User: A loop asparagine on peptidyl-tRNA hydrolase is contacted by both chains of an antibody Fv. How does the interface form around it?

Target: MHREVGPAFRVVRKMAASGAEPQVLVQYLVLRKDLSQAPFSWPAGALIAQACHAATAALHTYRDHPHTAAYLQELGRMRKVVLEAPDETTLKELAETLQQKNIDHMLWLEQPENITTCIALRPYPKEEVGQYLKKFRLFK

Starting Fv: VH: EVQLVQSGAEVKKPGASVKVSCKASGYNITYFKIYWVRQAPGQGLEWIGEIYLPQGLINFNEKFKSRATLTVDTSTSTAYLELSSLRSEDTAVYYCARHSGPHYWGQGTLVTVSS VL: DIQMTQSPSSLSASVGDRVTITCKASQNIESQLAWFQQKPGKAPKGLIYSASYLQSGVPSRFSGSGSGTDFTLTISSLQPEDFATYYCQQNNDVPRTFGQGTKVEIK

Structure prediction before any mutation:
């Protein structure tokens, strides 16, 4: 299951008594589905490693951003969503769009194969990035 | 501790080229976009272009596209702007800047184009 | 190209005044707006990014607000060191574009 990690919904955010709800931060990932299929046929562990690489790189690279700092401030409440792209071409097209729109991300290049495998954004409110990600479904 | 240090002032004749350097320290230059911006005397800021090395992407203001070249030498952590076919209206202070959420700027490089 | 229009072009104010500068984008830029301060002979200095996030080391008297097309930089109590020119920049689309600047002068 590649759903968000943690409680079924964000009540763990300890809803503020003042009525203001904190903005929910999510780290979105887009992982190549074709790597699990012929002819690549990568095992599940290799795919999971790609997502971990990209996510870690994005968090480290953008660590000075207040969203990244806030996301990491409560480690038990981190949320990730893993979406799938059908192939490398689709992944690279997304990366170009994110670059043009100044959406902070990391495009993971896996060695020794020298192929791109995963995009990870830094933590964002869903509404700031949803328009770029809406055509991608959850990775299954 | 992010720091961008640019090359010194240049005086050029019309038709020449100039190459401005921008040395980055305190971070890995390969993972951040570098903007190039200029400011003519008494005027505002004008975006020239940007380079983002991980995806090999370079974008230009169309005004400069035919005359500008952006490169990065990762071994020296240095970005370069080369502007050719200089004209007197290219006289300006040229800046490099690191784009991330926070912005960091080089000190500027004055390029003077005069006969 | 997205045009960024600042208002006013210049203003005169006294130490202690509340100063408000606006920036209007010709198209929706979400929250992809930065504010910079520039003093004569110096490089621009980042103040605000993503419309409302204060850059590290910038005094809390500076704040930014807005989304979409209408943005505001506020200095809650002007200090002597705040007399400078202020620029907005959109980072949503290529080409990246700046406002024409707002000069804040001592009255």
């Amino acid at each position: 299951m590649h759903r968000e990690v943690g409680p079924a919904f964000r009540v763990v955010r300890k809803m503020a008594a003042s009525g203001a709800e904190p903005q929910v931060l999510v780290q979105y990932l887009v992982l190549r589905k074709d790597l699990s299929q012929a002819p690549f046929s990568w095992p599940a562990g290799a795919l999971i490693a790609q997502a971990c690489h990209a996510a870690t790189a994005a968090l480290h690279t953008y660590r000075d951003h207040p969203h990244t700092a806030a996301y990491l401030q409560e480690l038990g409440r981190m949320r990730k969503v893993v979406l799938e792209a059908p192939d490398e071409t689709t992944l690279k097209e997304l990366a170009e769009t994110l670059q043009q729109k100044n959406i902070d991300h990391m495009l993971w290049l896996e060695q020794p194969e020298n192929i791109t495998t995963c995009i990870a954004l830094r933590p964002y409110p869903k509404e700031e990035v949803g328009q770029y990600l809406k055509k991608f479904r959850l990775f299954k | 501790e992010v720091q961008l240090v640019q090359s010194g002032a240049e005086v050029k004749k019309p038709g020449a080229s100039v190459k401005v350097s921008c040395k980055a320290s305190g971070y890995n230059i390969t993972y951040f976009k570098i903007y190039w911006v200029r400011q003519a005397p008494g005027q505002g800021l004008e975006w020239i272009g940007e380079i983002y090395l991980p995806q090999g992407l370079i974008n230009f203001n169309e005004k400069f596209k035919s005359r500008a070249t952006l490169t990065v030498d990762t071994s020296t952590s240095t970005a370069y702007l080369e502007l050719s076919s200089l004209r007197s209206e290219d006289t300006a202070v040229y800046y490099c800047a690191r784009h991330s959420g926070p912005h960091y700027w080089g000190q500027g490089t004055l390029v003077t184009v005069s006969s | 190209d997205i045009q960024m229009t600042q208002s006013p072009s210049s203003l005169s104010a006294s130490v202690g005044d509340r100063v408000t500068i606006t920036c209007k984008a010709s198209q929706n830029i979400e929250s992809q707006l930065a504010w910079f301060q520039q003093k004569p002979g110096k490089a621009p200095k980042g103040l605000i990014y993503s419309a409302s996030y204060l850059q590290s080391g910038v005094p809390s008297r500076f704040s930014g607000s807005g989304s979409g097309t209408d943005f505001t930089l506020t200095i809650s109590s002007l200090q002597p060191e705040d007399f400078a020119t202020y620029y907005c920049q959109q980072n949503n689309d290529v080409p990246r574009t700046f406002g024409q600047g707002t000069k804040v002068e001592i009255k």

Expert: Every structure and binding outcome here is computed, not measured. Numbering is sequential along each chain; antibody residues are marked heavy or light, and the rest are the target's. That asparagine, N102, hydrogen-bonds to heavy K33, heavy Y35 and the light N91 backbone. It lies between a helix carrying Q99, Q100 and K101 and a strand carrying H105 to L107. Another patch spans T61 to H67.

User: Does heavy P102→K in CDR-H3, with light R96→K in CDR-L3, strengthen predicted binding?

Expert: No, predicted binding gets far weaker. Heavy P102 grazed D64, and light R96 hydrogen-bonded to the Q100 backbone. The variant cannot be placed reliably, so its contacts are unknown and neither mutation can be singled out.

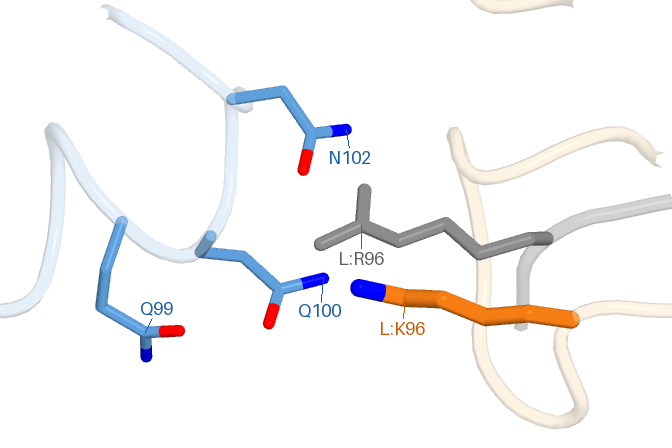
Light R96→K near Q99, Q100 and N102, with the old side chain gray, the new one orange and target residues blue. In every panel, a dashed line is a polar contact in that particular model; some don't hold up in repeat predictions, and the text doesn't count them.

User: Should heavy K33→N in CDR-H1, with light D93→E in CDR-L3, make the antibody stick better?

Expert: No, modelled binding is much worse. Heavy N33 still rests against Q99 but loses lysine's hydrogen bonds to N102 and the Q99 backbone. Light E93 keeps its charge yet loses the K101 salt bridge, suggesting that side-chain length matters.

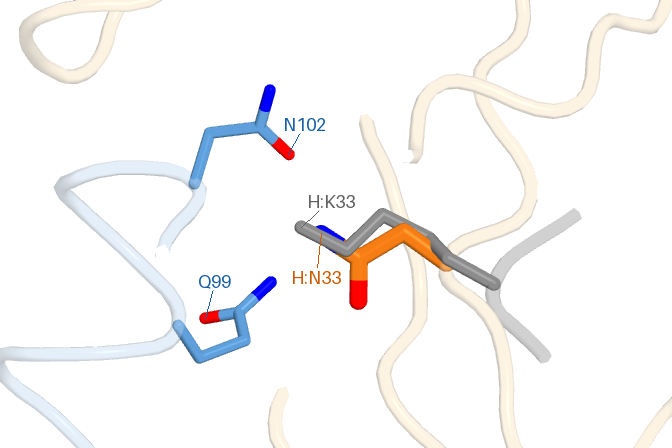
Heavy K33→N beside Q99 and N102.

User: Is the light V94→P variant, in CDR-L3, expected to bind worse than the incumbent?

Expert: No, it is predicted to be better and becomes the incumbent. Both residues only brush Q100, so contacts do not explain the gain. Proline may steady the loop.

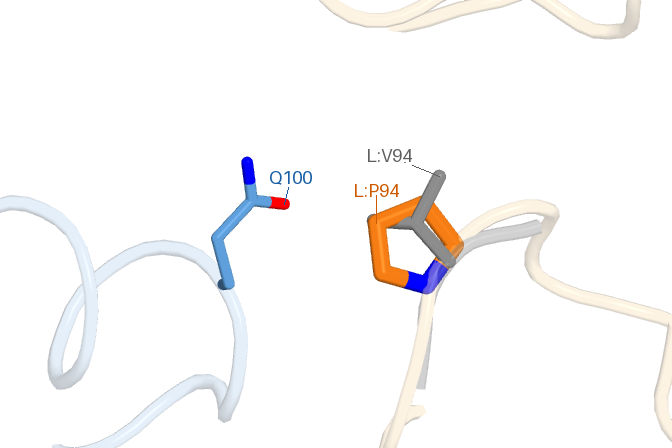
Light V94→P beside Q100.

User: Does heavy F32→Y in CDR-H1, with heavy Y52→Q in CDR-H2, outperform the incumbent?

Expert: No, it underperforms in the predictions. Heavy Y32 adds a hydrogen bond to the T61 backbone but gives up phenylalanine's packing against Y62, while heavy Q52 keeps contact with Q99. Losing aromatic packing may outweigh the new bond.

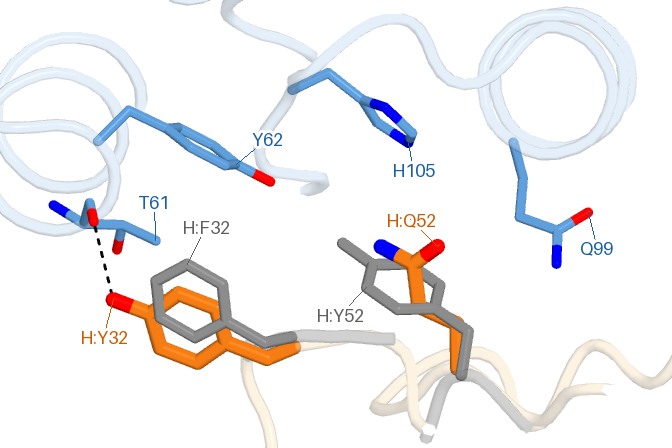
Heavy F32→Y and Y52→Q with T61, Y62, Q99 and H105.

User: Predict the consequence of light N92→Y, in CDR-L3, for target engagement.

Expert: Probably no change, so the incumbent stays. Asparagine skimmed Q100 and K101; tyrosine lies against K101, apparently to little benefit.

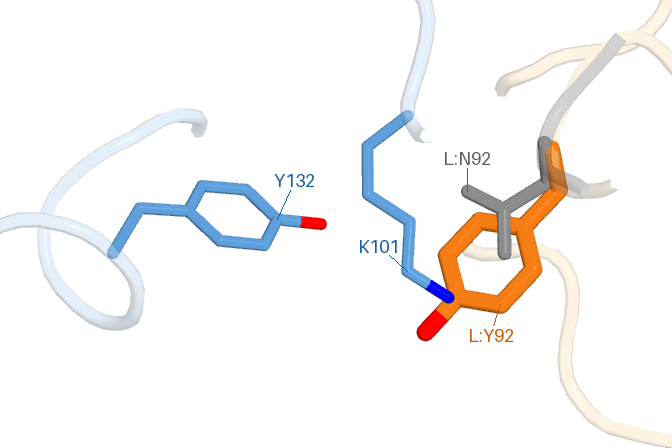
Light N92→Y near K101 and Y132.

User: Is heavy N59→K, in CDR-H2, enhancing, neutral or detrimental for computed affinity?

Expert: Detrimental, as computed. Asparagine's hydrogen bond to Q100 gives way to a glancing contact, perhaps because the longer lysine cannot match its geometry.

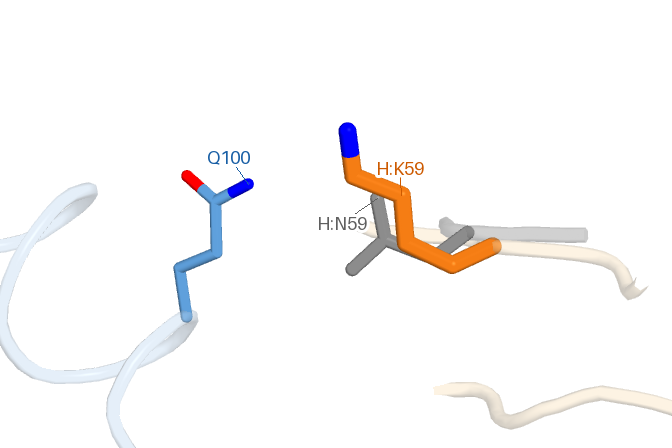
Heavy N59→K beside Q100.

User: Does heavy F32→H, with heavy Q55→E in CDR-H2, strengthen the modelled hold?

Expert: Yes, predicted binding strengthens, and both mutations carry forward. Heavy H32 hydrogen-bonds to the T61 backbone while preserving packing against T61 and Y62. Heavy E55 keeps the H105 hydrogen bond and L107 contact, trading packing on A95 for H105. A carboxylate plausibly suits that histidine, though either mutation could drive the gain.

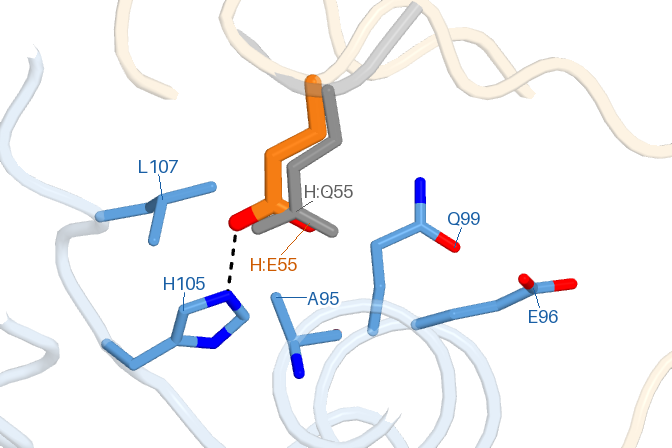
Heavy Q55→E among A95, Q99, H105 and L107.

User: Should heavy L57→P in CDR-H2, with light N92→G, help the antibody stick?

Expert: No, predicted binding is far worse. Heavy P57 still meets Q99 and light G92 remains peripheral, but heavy E55 loses its hold on H105. Proline may distort CDR-H2, or glycine may loosen CDR-L3.

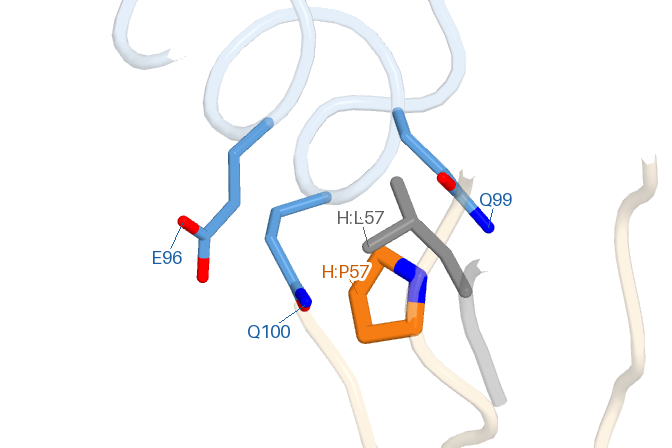
Heavy L57→P near E96, Q99 and Q100.

User: Is heavy Y31→L in CDR-H1, with heavy L57→Y, worse than the incumbent?

Expert: No, it is predicted to bind better, and both mutations are kept. Heavy position 31 shifts from M106 to T61. Where leucine met only Q99, heavy Y57 covers E96, Q99 and Q100, as a broad ring can along a helix. Hydrogen bonds form from heavy E55 to Q99 and heavy H99 to N102. Together these gains seem to outweigh losing heavy H32's bond to T61 and heavy R98's salt bridge with D64.

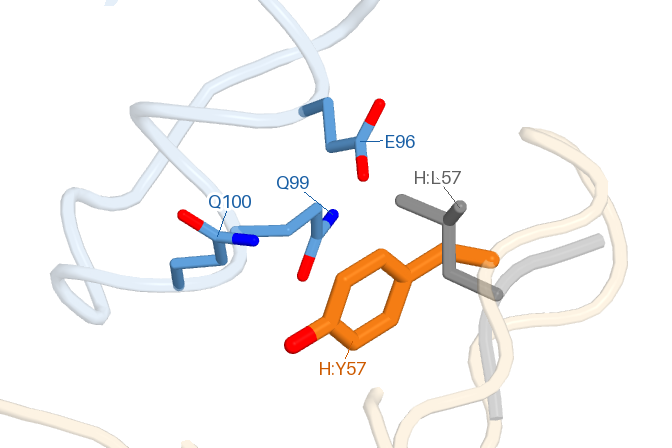
Heavy L57→Y near E96, Q99 and Q100.

User: Does light N92→Y, on this background, outperform the incumbent?

Expert: No, they perform alike in the predictions, and asparagine stays. Tyrosine extends beyond Q100 and K101 toward Q131 and Y132, but only grazes them all.

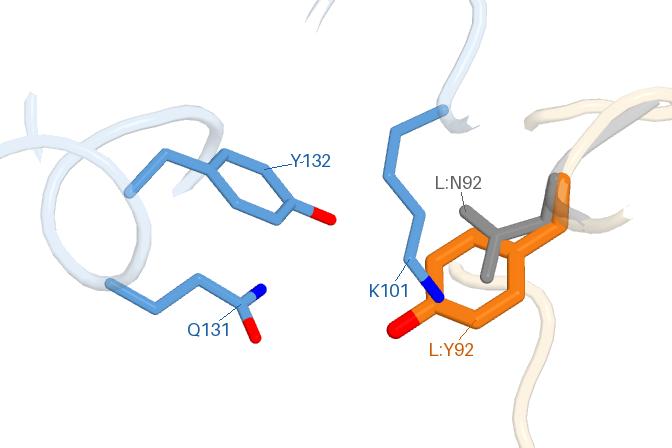
Light N92→Y near K101, Q131 and Y132.

User: Predict how heavy P54→L in CDR-H2, with light Q32→L in CDR-L1, affects engagement.

Expert: Probably weaker engagement. Heavy L54 reaches M106, where proline had no lasting contact. Light L32 leans on K101 but cannot make glutamine's hydrogen bond to its backbone, which may cost more than the packing supplies.

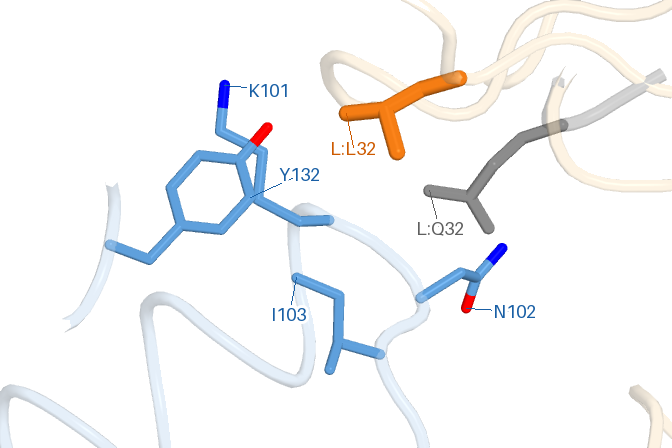
Light Q32→L near K101, N102, I103 and Y132.

User: Classify light S50→L, in CDR-L2: enhancing, neutral or detrimental?

Expert: Detrimental to predicted affinity. Serine scarcely reached H65, whereas leucine presses against it. That added contact does not explain the loss; a bulky residue may fit this polar spot poorly.

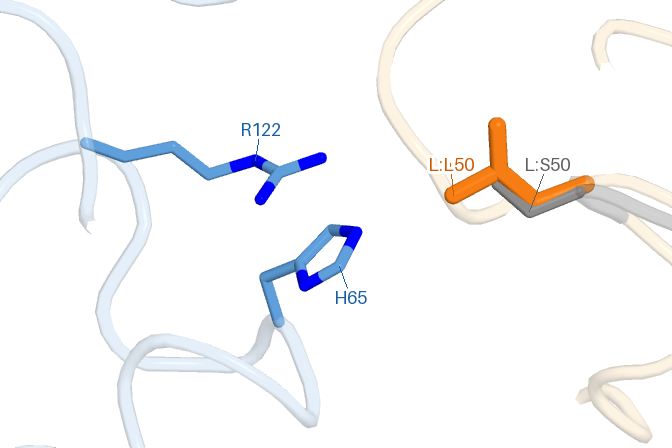
Light S50→L near H65 and R122.

User: Does heavy N59→W strengthen predicted binding?

Expert: No, predicted binding stays roughly level, and the incumbent remains. Here asparagine only brushes Q100, so tryptophan packs there without sacrificing the hydrogen bond that lysine displaced earlier.

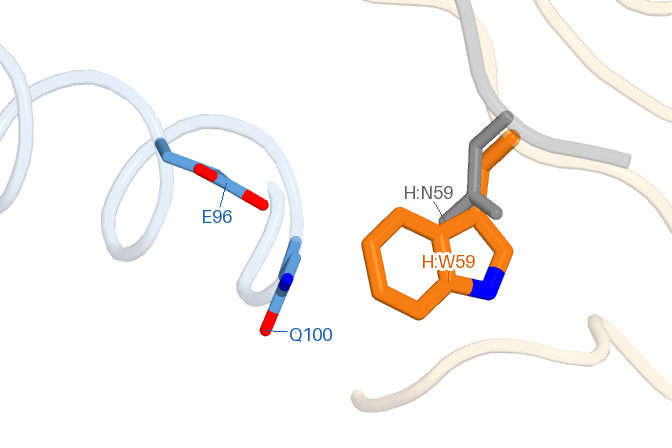
Heavy N59→W beside E96 and Q100.

User: Should heavy H99→G in CDR-H3, with light S50→K, make it stick better?

Expert: No, modelled binding worsens. Glycine removes histidine's hydrogen bond and packing with N102. Light K50 gains a salt bridge to D104 but sits near the positive R122. Either the lost contacts or that repulsion could be responsible.

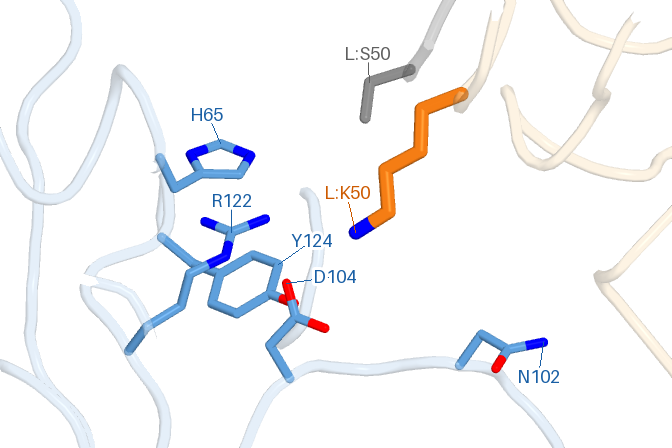
Light S50→K among H65, D104 and R122.

User: Is light Q32→L alone worse than the incumbent?

Expert: Yes, it is predicted to bind worse. Packing again replaces the hydrogen bond to the K101 backbone, while heavy Y57 loses Q100 and light Y53 loses P66. This mutation is thus unfavorable without heavy P54→L, probably because that backbone needs a polar partner.

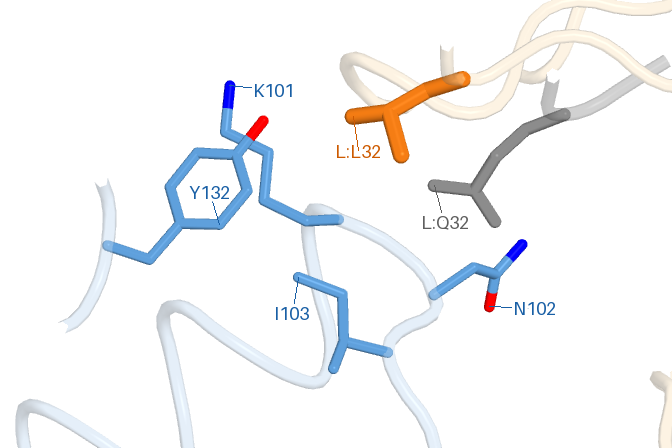
Light Q32→L beside K101, N102, I103 and Y132.

User: Predict the consequence of light Y53→D in CDR-L2, with light D93→W.

Expert: Probably weaker engagement. Light Y53 lay against P66 and hydrogen-bonded to H67, whereas the short aspartate hardly reaches H67. Light W93 covers Q100 and K101 but forfeits the salt bridge. Both losses may contribute.

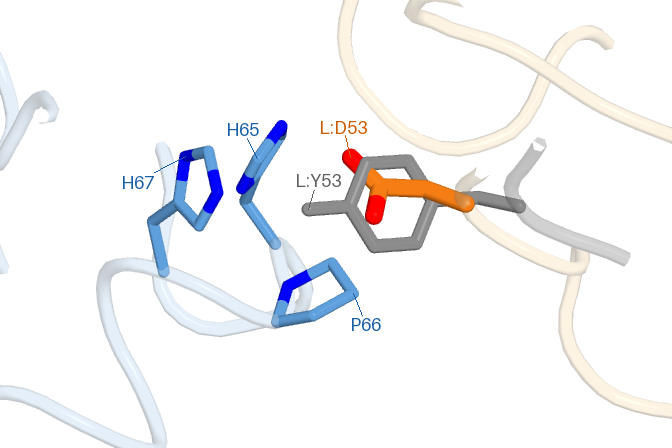
Light Y53→D near H65, P66 and H67.

User: Classify heavy Y52→L: enhancing, neutral or detrimental?

Expert: Neutral for predicted affinity, so tyrosine stays. Its packing against Q99 dwindles to a faint touch with leucine, suggesting that the ring is dispensable in this background.

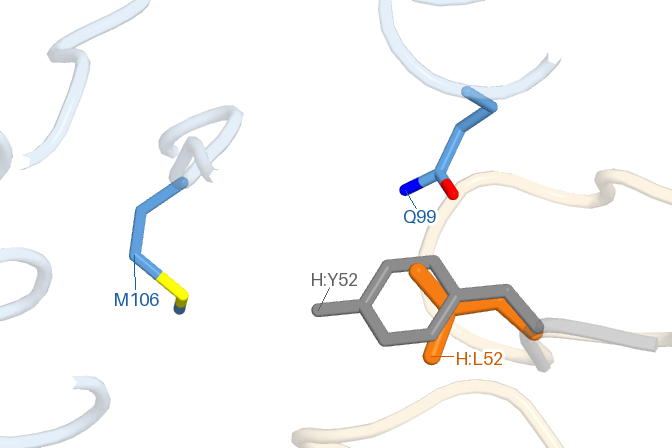
Heavy Y52→L near Q99 and M106.

User: Which design comes out best overall?

Expert: The incumbent, carrying heavy Y31→L, F32→H, Q55→E and L57→Y with light V94→P. It is predicted to bind far better than the start, with a confidently modelled interface.

Final Fv: VH: EVQLVQSGAEVKKPGASVKVSCKASGYNITLHKIYWVRQAPGQGLEWIGEIYLPEGYINFNEKFKSRATLTVDTSTSTAYLELSSLRSEDTAVYYCARHSGPHYWGQGTLVTVSS VL: DIQMTQSPSSLSASVGDRVTITCKASQNIESQLAWFQQKPGKAPKGLIYSASYLQSGVPSRFSGSGSGTDFTLTISSLQPEDFATYYCQQNNDPPRTFGQGTKVEIK

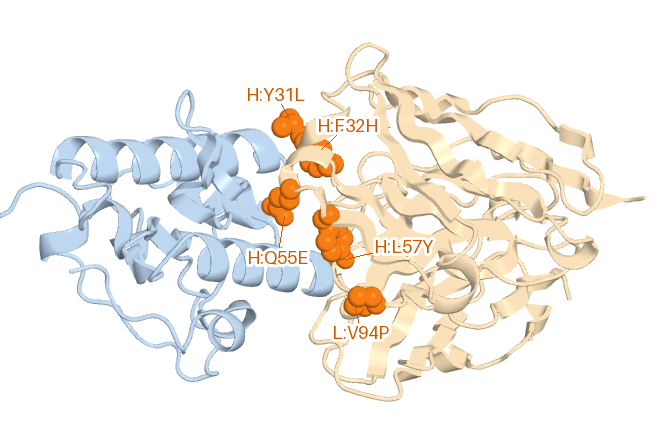
The final complex, with the target pale blue, the antibody pale orange and side chains differing from the start as orange spheres.

User: What does this target want from a binder?

Expert: The predictions favor well-placed polar partners for Q99 through N102. Heavy K33, heavy H99 and the light N91 backbone hydrogen-bond to N102, light Q32 and R96 bond to the helix backbone, and light D93 pairs with K101.

Around that core, they favor a broad ring at heavy 57 along the helix, glutamate at heavy 55 beside H105, leucine and histidine at heavy 31 and 32 against T61 and Y62, tyrosine at light 53 by P66 and H67, and proline at light 94. Of all these preferences, only light P94 and Q32 are isolated by single mutations; the others rest on paired mutations or contacts alone.

The predictions discourage trading core hydrogen bonds or the salt bridge for packing, and placing leucine or lysine at light 50 or lysine at heavy 59. Proline at heavy 57 is also suspect. Extra aromatic bulk at light 92 or heavy 59 brings no expected gain.